# Side-chain substitutions in a minibinder against a DUF4160 protein

The target was a DUF4160 domain-containing protein from Lentisphaerota, or possibly one domain of that protein.

Target sequence: MPIVFKYKNYSIRFFSNEEKRAHVHAVSKDGGEVKIWLTPHIKIAKIKGVNEDMVNEILSEVEKNKSQCMEVWNDFFGK

Starting sequence of the 87-residue helical minibinder: HRLRRAFERALSLAEELIANPDDVRIANRLSIAIEMILNRIARLEPGSAAARGAERASDLLEFISGSDSDAEINKRYRETKKAVLSQ

Computed backbone of the complex, before any changes:
């Protein structure tokens, strides 16, 4: 699945489109993961192994790059 | 202690959300607060019933965050509760 962008040791990417609602995962090699819904608003879906400060940084980066995330999502999965 | 404070913060955020139900920023703060509690519980005794319960609760919150159906939420809650109690 495509990587949209990187932030520090996290790759912001897609895993699958089994869920129709647009979403991204911020994943690190250390096993940390944040799942974030893109529509209708940027919203936390799940947090595993990522401290609160880093979660807030990742949310800010996804909000800043929402248009890019949505563009890549639509290009790759359609609709 | 630290868990008590974390629960009190989550309750305060829940009260703010009830007062401002459309405020996504408050909803995200609450989700973060709850997930931090669940992740802490899972780390205290890895592999324990409590840790497995915390993981199941986190999965339920993920489902709720993506669902618009009260019926689907209630069904998933009952399934999660049954699974937690059977551990």
């Amino acid at each position: 699945m495509p990587i949209v962008f990187k932030y520090k040791n996290y790759s912001i990417r897609f895993f699958s489109n089994e869920e129709k609602r647009a979403h991204v995962h911020a994943v690190s090699k250390d096993g940390g993961e944040v799942k974030i819904w893109l529509t209708p608003h940027i919203k936390i879906a799940k947090i595993k192994g990522v401290n609160e400060d880093m979660v807030n940084e990742i949310l800010s980066e996804v909000e800043k790059n929402k248009s890019q995330c949505m563009e890549v999502w639509n290009d790759f999965f359609g609709k | 202690h630290r868990l008590r404070r974390a629960f009190e913060r989550a309750l305060s955020l829940a009260e703010e959300l009830i007062a401002n139900p459309d405020d996504v920023r408050i909803a995200n703060r609450l989700s973060i607060a709850i997930e931090m509690i669940l992740n802490r519980i899972a780390r205290l005794e890895p592999g324990s019933a409590a840790a497995r319960g915390a993981e199941r609760a986190s999965d339920l919150l993920e489902f709720i965050s993506g669902s618009d159906s009260d019926a689907e939420i209630n069904k998933r809650y009952r399934e999660t509760k049954k699974a937690v109690l059977s551990q």

The site centred on the target's strand residues K43 to K48, flanked by loop residues H41, I42 and G49 to N51. Helical E52, V55 and N56, strand residues K35 and W37, and loop residues E19 and R21 completed it.

All structures and outcomes were computed by a prediction model, with nothing measured in a laboratory. Each candidate was made from, and compared with, the best design so far, called the parent.

## R9Q/G66A

In predicted binding, the R9Q/G66A candidate was impaired. Glutamine in binder helix 1 gave up the arginine's salt bridge to target E52. In helix 3, alanine packed against target W37 and made a backbone hydrogen bond to target R21, both of which glycine had only grazed. The lost bridge may have outweighed these gains. The starting design remained the parent.

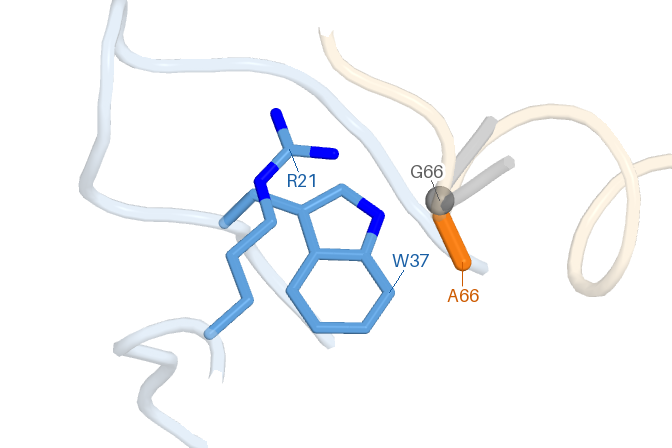
G66A beside target R21 and W37, with the old side chain gray, the new one orange and target residues blue. Here and below, any dashes link polar atoms that lie close in one sampled model; some don't hold up in repeat predictions, and the text doesn't count them.

## E35Y

Carrying E35Y, the binder formed a stronger predicted interaction than the parent did. Glutamate in helix 2 had rested against target I47. Tyrosine lay along target I44, A45, K46 and I47 and hydrogen-bonded to the A45 backbone. A broad ring with a polar tip apparently suited this strand, enough to offset the loss of salt bridges from binder D59 and E62 to target K46. This candidate became the parent.

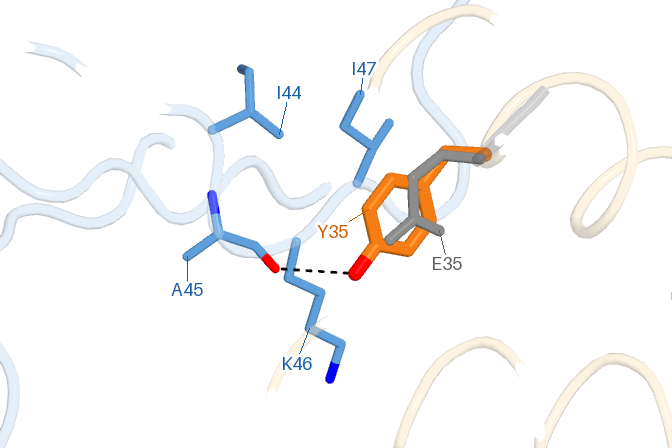
E35Y with target I44, A45, K46 and I47.

## R78K/L85K

Introduced into the parent, R78K/L85K produced a loss in predicted binding and was dropped. Neither helix 4 position had a lasting contact with the target before or after, so the contacts did not explain the result.

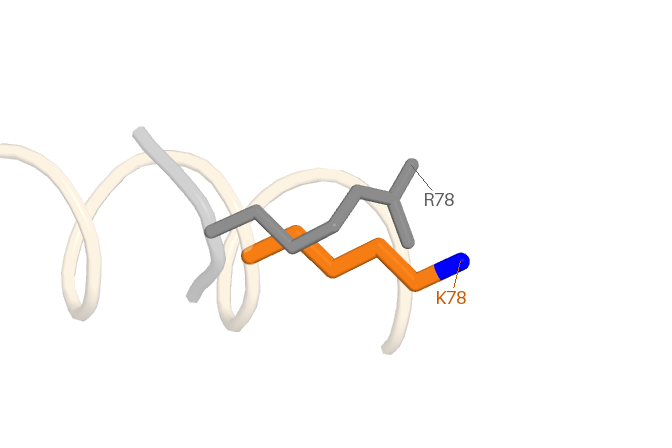
R78K, with no target residue near enough to draw.

## P21K/S65T

With P21K/S65T introduced, the predicted affinity rose. Loop position 21, previously unengaged, made a hydrogen bond from its backbone to target K43. Threonine in helix 3 kept hydrogen bonds to target R21 and W37, and added packing and a backbone hydrogen bond to K43. Holding that lysine from two positions may have helped, although neither substitution was tested alone. Both joined E35Y in the new parent.

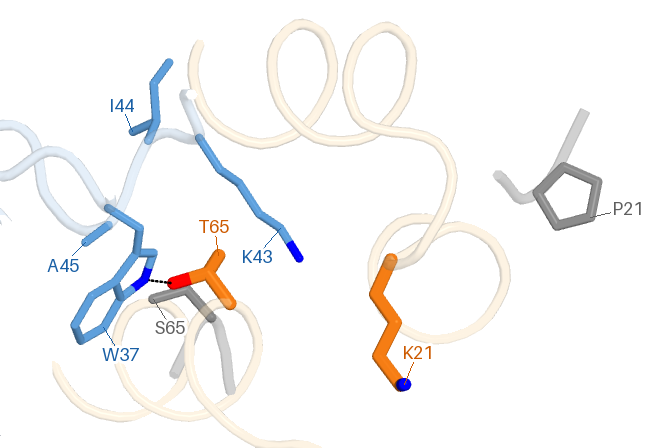
S65T and P21K with target W37, K43, I44 and A45.

## K21D/L61I

Swapped into the parent, K21D/L61I severely impaired predicted binding and was discarded. Aspartate replaced the loop's backbone hydrogen bond to target K43 with a salt bridge, and position 61 in helix 3 lost a marginal contact with target A45. Binder T65 lost its hydrogen bonds to target R21, W37 and K43. That network may have mattered more than charge pairing, since the salt bridges to target K46 returned without rescuing the candidate.

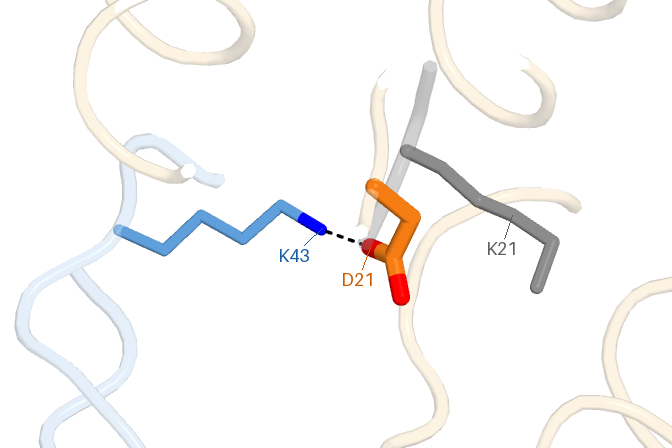
K21D with target K43.

## V24F

In predicted binding, the V24F candidate was essentially unchanged. Valine and phenylalanine at this helix 2 position both leaned on target H41, and the larger ring found no additional partner. The parent kept valine.

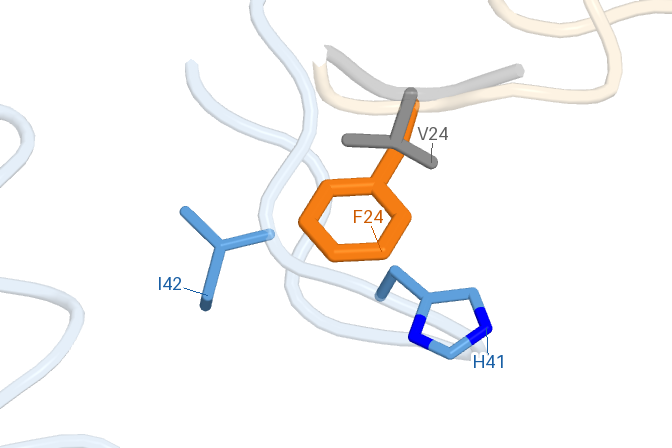
V24F with target H41 and I42.

## N28W/N39Y

Carrying N28W/N39Y, the binder was predicted to interact far more weakly than the parent. In helix 2, N28 had hydrogen-bonded to the target backbone at I42 and I44, and N39 at I47 and G49. The candidate could not be placed reliably, leaving its contacts unknown. Bulky rings probably could not reproduce the bonding of the small amides, and both asparagines stayed.

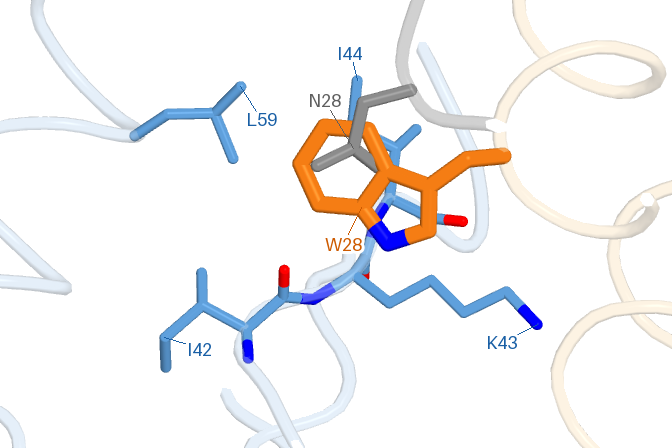
N28W overlaid on the parent's pose, with target I42, K43, I44 and L59.

## V24Y/A27W

The V24Y/A27W pair in helix 2 produced a loss in computed binding and was set aside. Tyrosine maintained the contact with target H41. Tryptophan packed against target K43, which alanine had only brushed, and hydrogen-bonded to the I44 backbone. However, binder S31 lost its packing on I44 and binder T65 its bond to K43, suggesting that the large ring disturbed its neighbours.

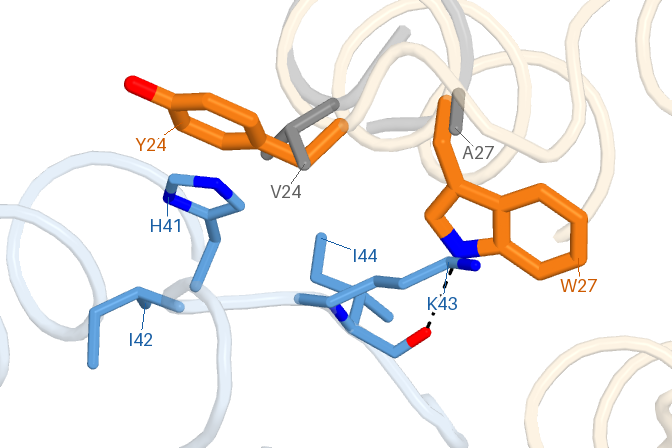
V24Y and A27W with target H41, I42, K43 and I44.

## G66V

With G66V introduced, the modelled affinity held roughly steady. Valine in helix 3 packed against target W37, which glycine had scarcely reached. Binder Y35 meanwhile lost packing on target A45, and binder T65 its bond to target K43, so gains and losses may have cancelled. Glycine was retained.

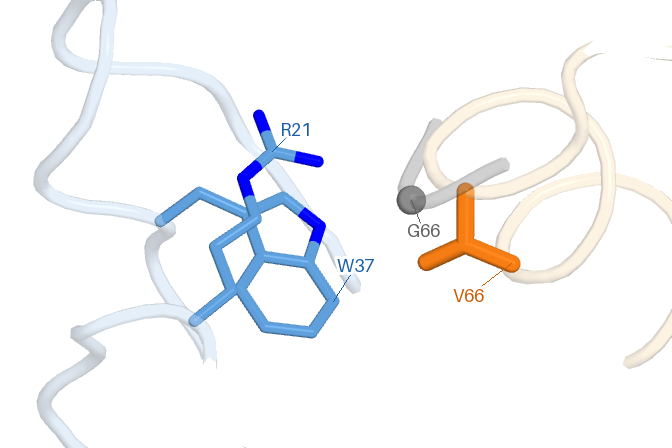
G66V with target R21 and W37.

## S31W

Placed in the parent, S31W sharply impaired predicted binding and was rejected. Serine in helix 2 had rested on target I44. Tryptophan covered target I44 through I47 and hydrogen-bonded to the A45 backbone, while binder Y35 lost that same bond and its packing on A45 and K46. The two rings apparently competed for one stretch of strand.

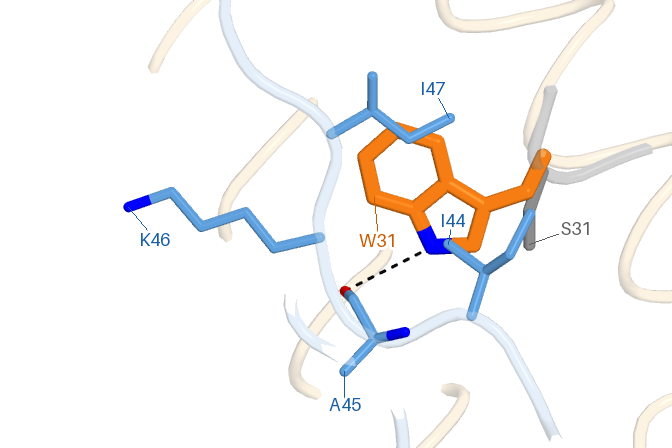
S31W with target I44, A45, K46 and I47.

## S31L/G66V

Predicted binding of the S31L/G66V candidate was about the same as that of the parent, which was kept. Leucine packed on target I44 as serine had, valine again met target W37, and binder Y35 gained contact with I44. Unlike tryptophan, leucine seemed to leave room for the tyrosine.

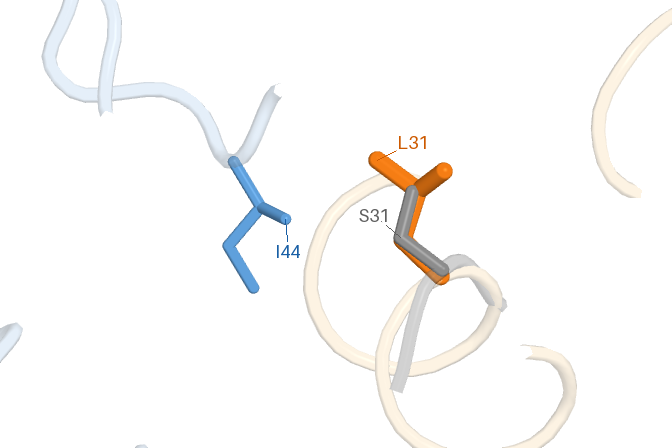
S31L with target I44.

## N28I

Carrying N28I, the binder formed a far weaker predicted interaction, and the parent stood. No reliable placement emerged from which to read new contacts. Isoleucine is close to asparagine in size, but its side chain cannot hydrogen-bond to the backbone of target I42 and I44. This single substitution therefore pointed to the amide as the important feature.

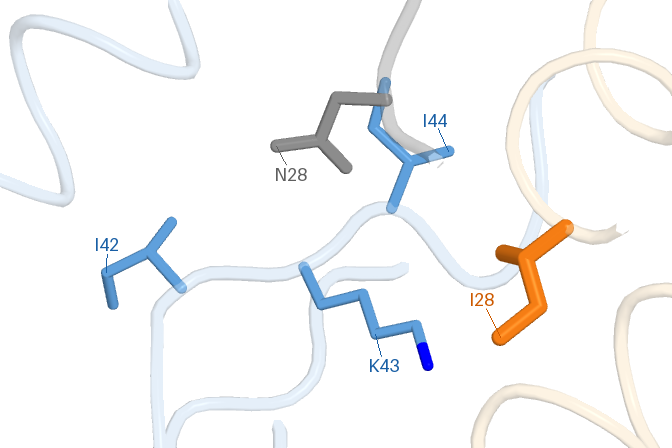
N28I overlaid on the parent's pose, with target I42, K43 and I44.

## T65M

Introduced into the parent, T65M produced no appreciable change in predicted binding. Methionine kept threonine's contacts with target K43 and reached target I44, but gave up the hydrogen bonds to target R21 and W37. Binder K21 also lost its bond to K43. Rearranged packing may have compensated, and threonine stayed.

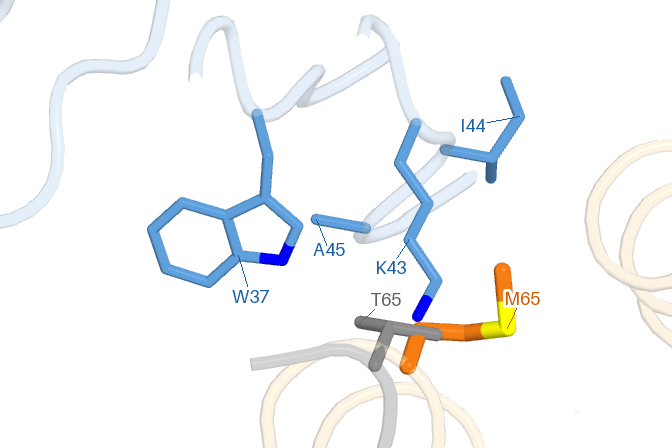
T65M with target W37, K43, I44 and A45.

## L61V

With L61V introduced, the computed affinity stayed about level. Both leucine and valine only skimmed target A45, consistent with a peripheral role for this helix 3 position. The substitution was not carried forward.

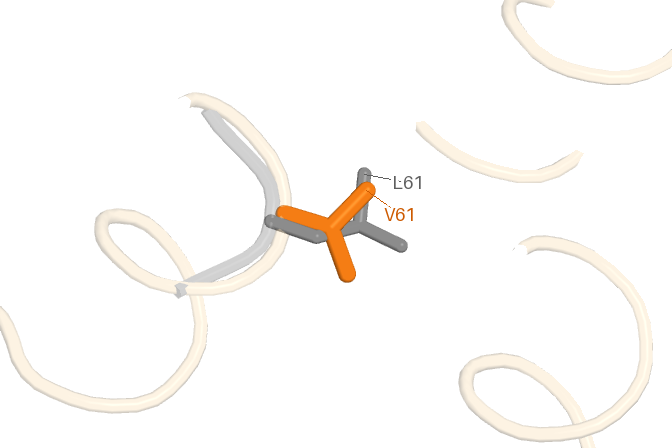
L61V, with no target residue near enough to draw.

## I32Y

Swapped into helix 2, I32Y impaired modelled binding and was not kept. Isoleucine had fitted against target I44, E52 and V55. Tyrosine exchanged I44 for target I47 and hydrogen-bonded to the E52 backbone, while binder M36 lost its hold on I47. The ring may have been too large to share this surface.

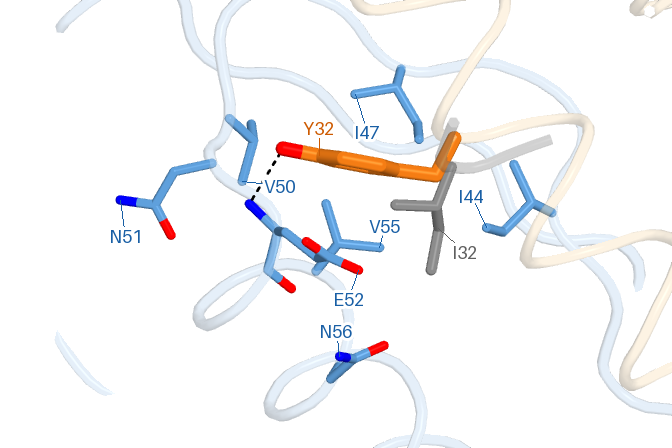
I32Y with nearby target residues, including I44, I47, E52 and V55.

## V24S/I32L

In predicted binding, the V24S/I32L candidate was weakened, leaving the parent in place. Serine gave up most of valine's contact with target H41, whereas leucine kept isoleucine's partners. Binder M36 and N39 lost contacts with target I47, though binder D68 gained a salt bridge to target R21. Either reduced packing at position 24 or altered shape at 32 could have been responsible.

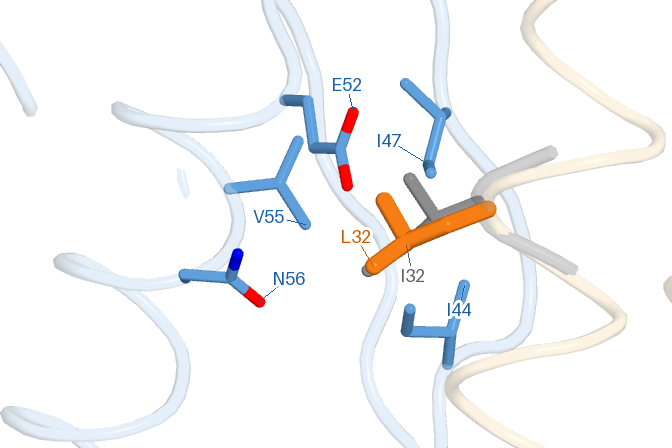
I32L with target I44, I47, E52, V55 and N56.

## Y35A

Y35A produced a loss in predicted binding, so tyrosine was retained. Alanine still touched target I47 but lost the packing on A45 and K46 and the bond to the A45 backbone. Binder M36 also left I47, and binder N39 lost its bonds to the target backbone, suggesting that tyrosine helped seat this part of helix 2.

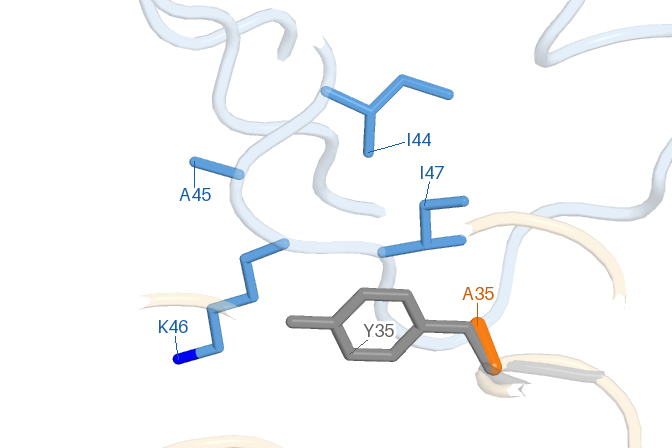
Y35A with target I44, A45, K46 and I47.

## S31I/E62S

With S31I/E62S introduced, the predicted affinity fell steeply, and the pair was discarded. Isoleucine kept the contact with target I44 and added target K43, which binder K21 and T65 both released. Serine in helix 3 removed a negative charge near target E19, but also the salt bridge to target K35. Crowding at K43, the missing bridge, or both may have caused the decline.

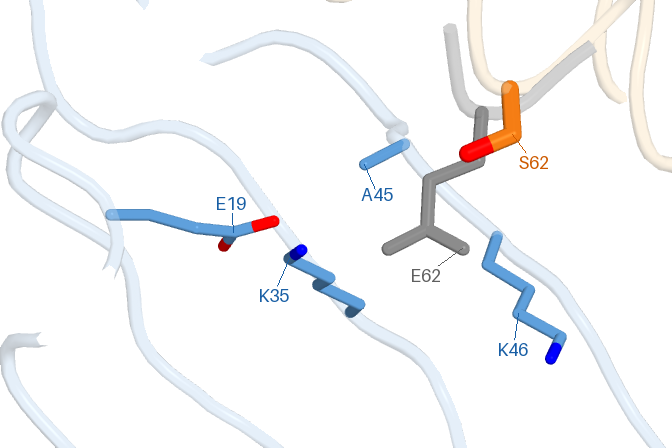
E62S with target E19, K35, A45 and K46.

## The resulting design

The best design carried P21K/E35Y/S65T. Its predicted binding was far better than that of the starting design, and its interface was modelled with confidence.

Final sequence: HRLRRAFERALSLAEELIANKDDVRIANRLSIAIYMILNRIARLEPGSAAARGAERASDLLEFITGSDSDAEINKRYRETKKAVLSQ

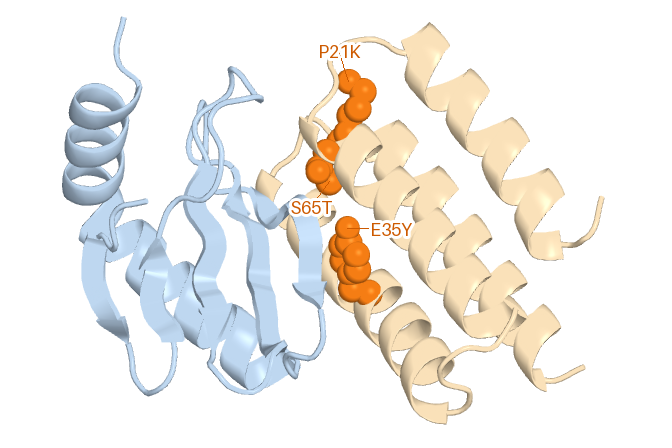
The final complex, with the target pale blue, the binder pale orange and side chains that differ from the start as orange spheres.

## What the target wants from a binder

The predictions favored a helix 2 that satisfied the target's exposed backbone while covering the side chains beside it. This meant asparagine at binder position 28, tyrosine at 35 and probably asparagine at 39, which was never changed alone. Around them, the preferred design had a hydrophobic residue at 24 against target H41, isoleucine at 32 against target I44 and V55, and methionine at 36 against target I47.

The predictions also favored engaging target K43 through the backbones of binder K21 and T65, with methionine tolerated at 65. Binder E62 supplied a salt bridge to target K35, although its contribution was not isolated.

They disfavored a hydrophobic replacement at 28, truncation at 35, and large rings at 31, 32 and possibly 27. Added contacts or salt bridges generally brought no predicted benefit when they displaced the hydrogen bonds of binder Y35, N39 or T65.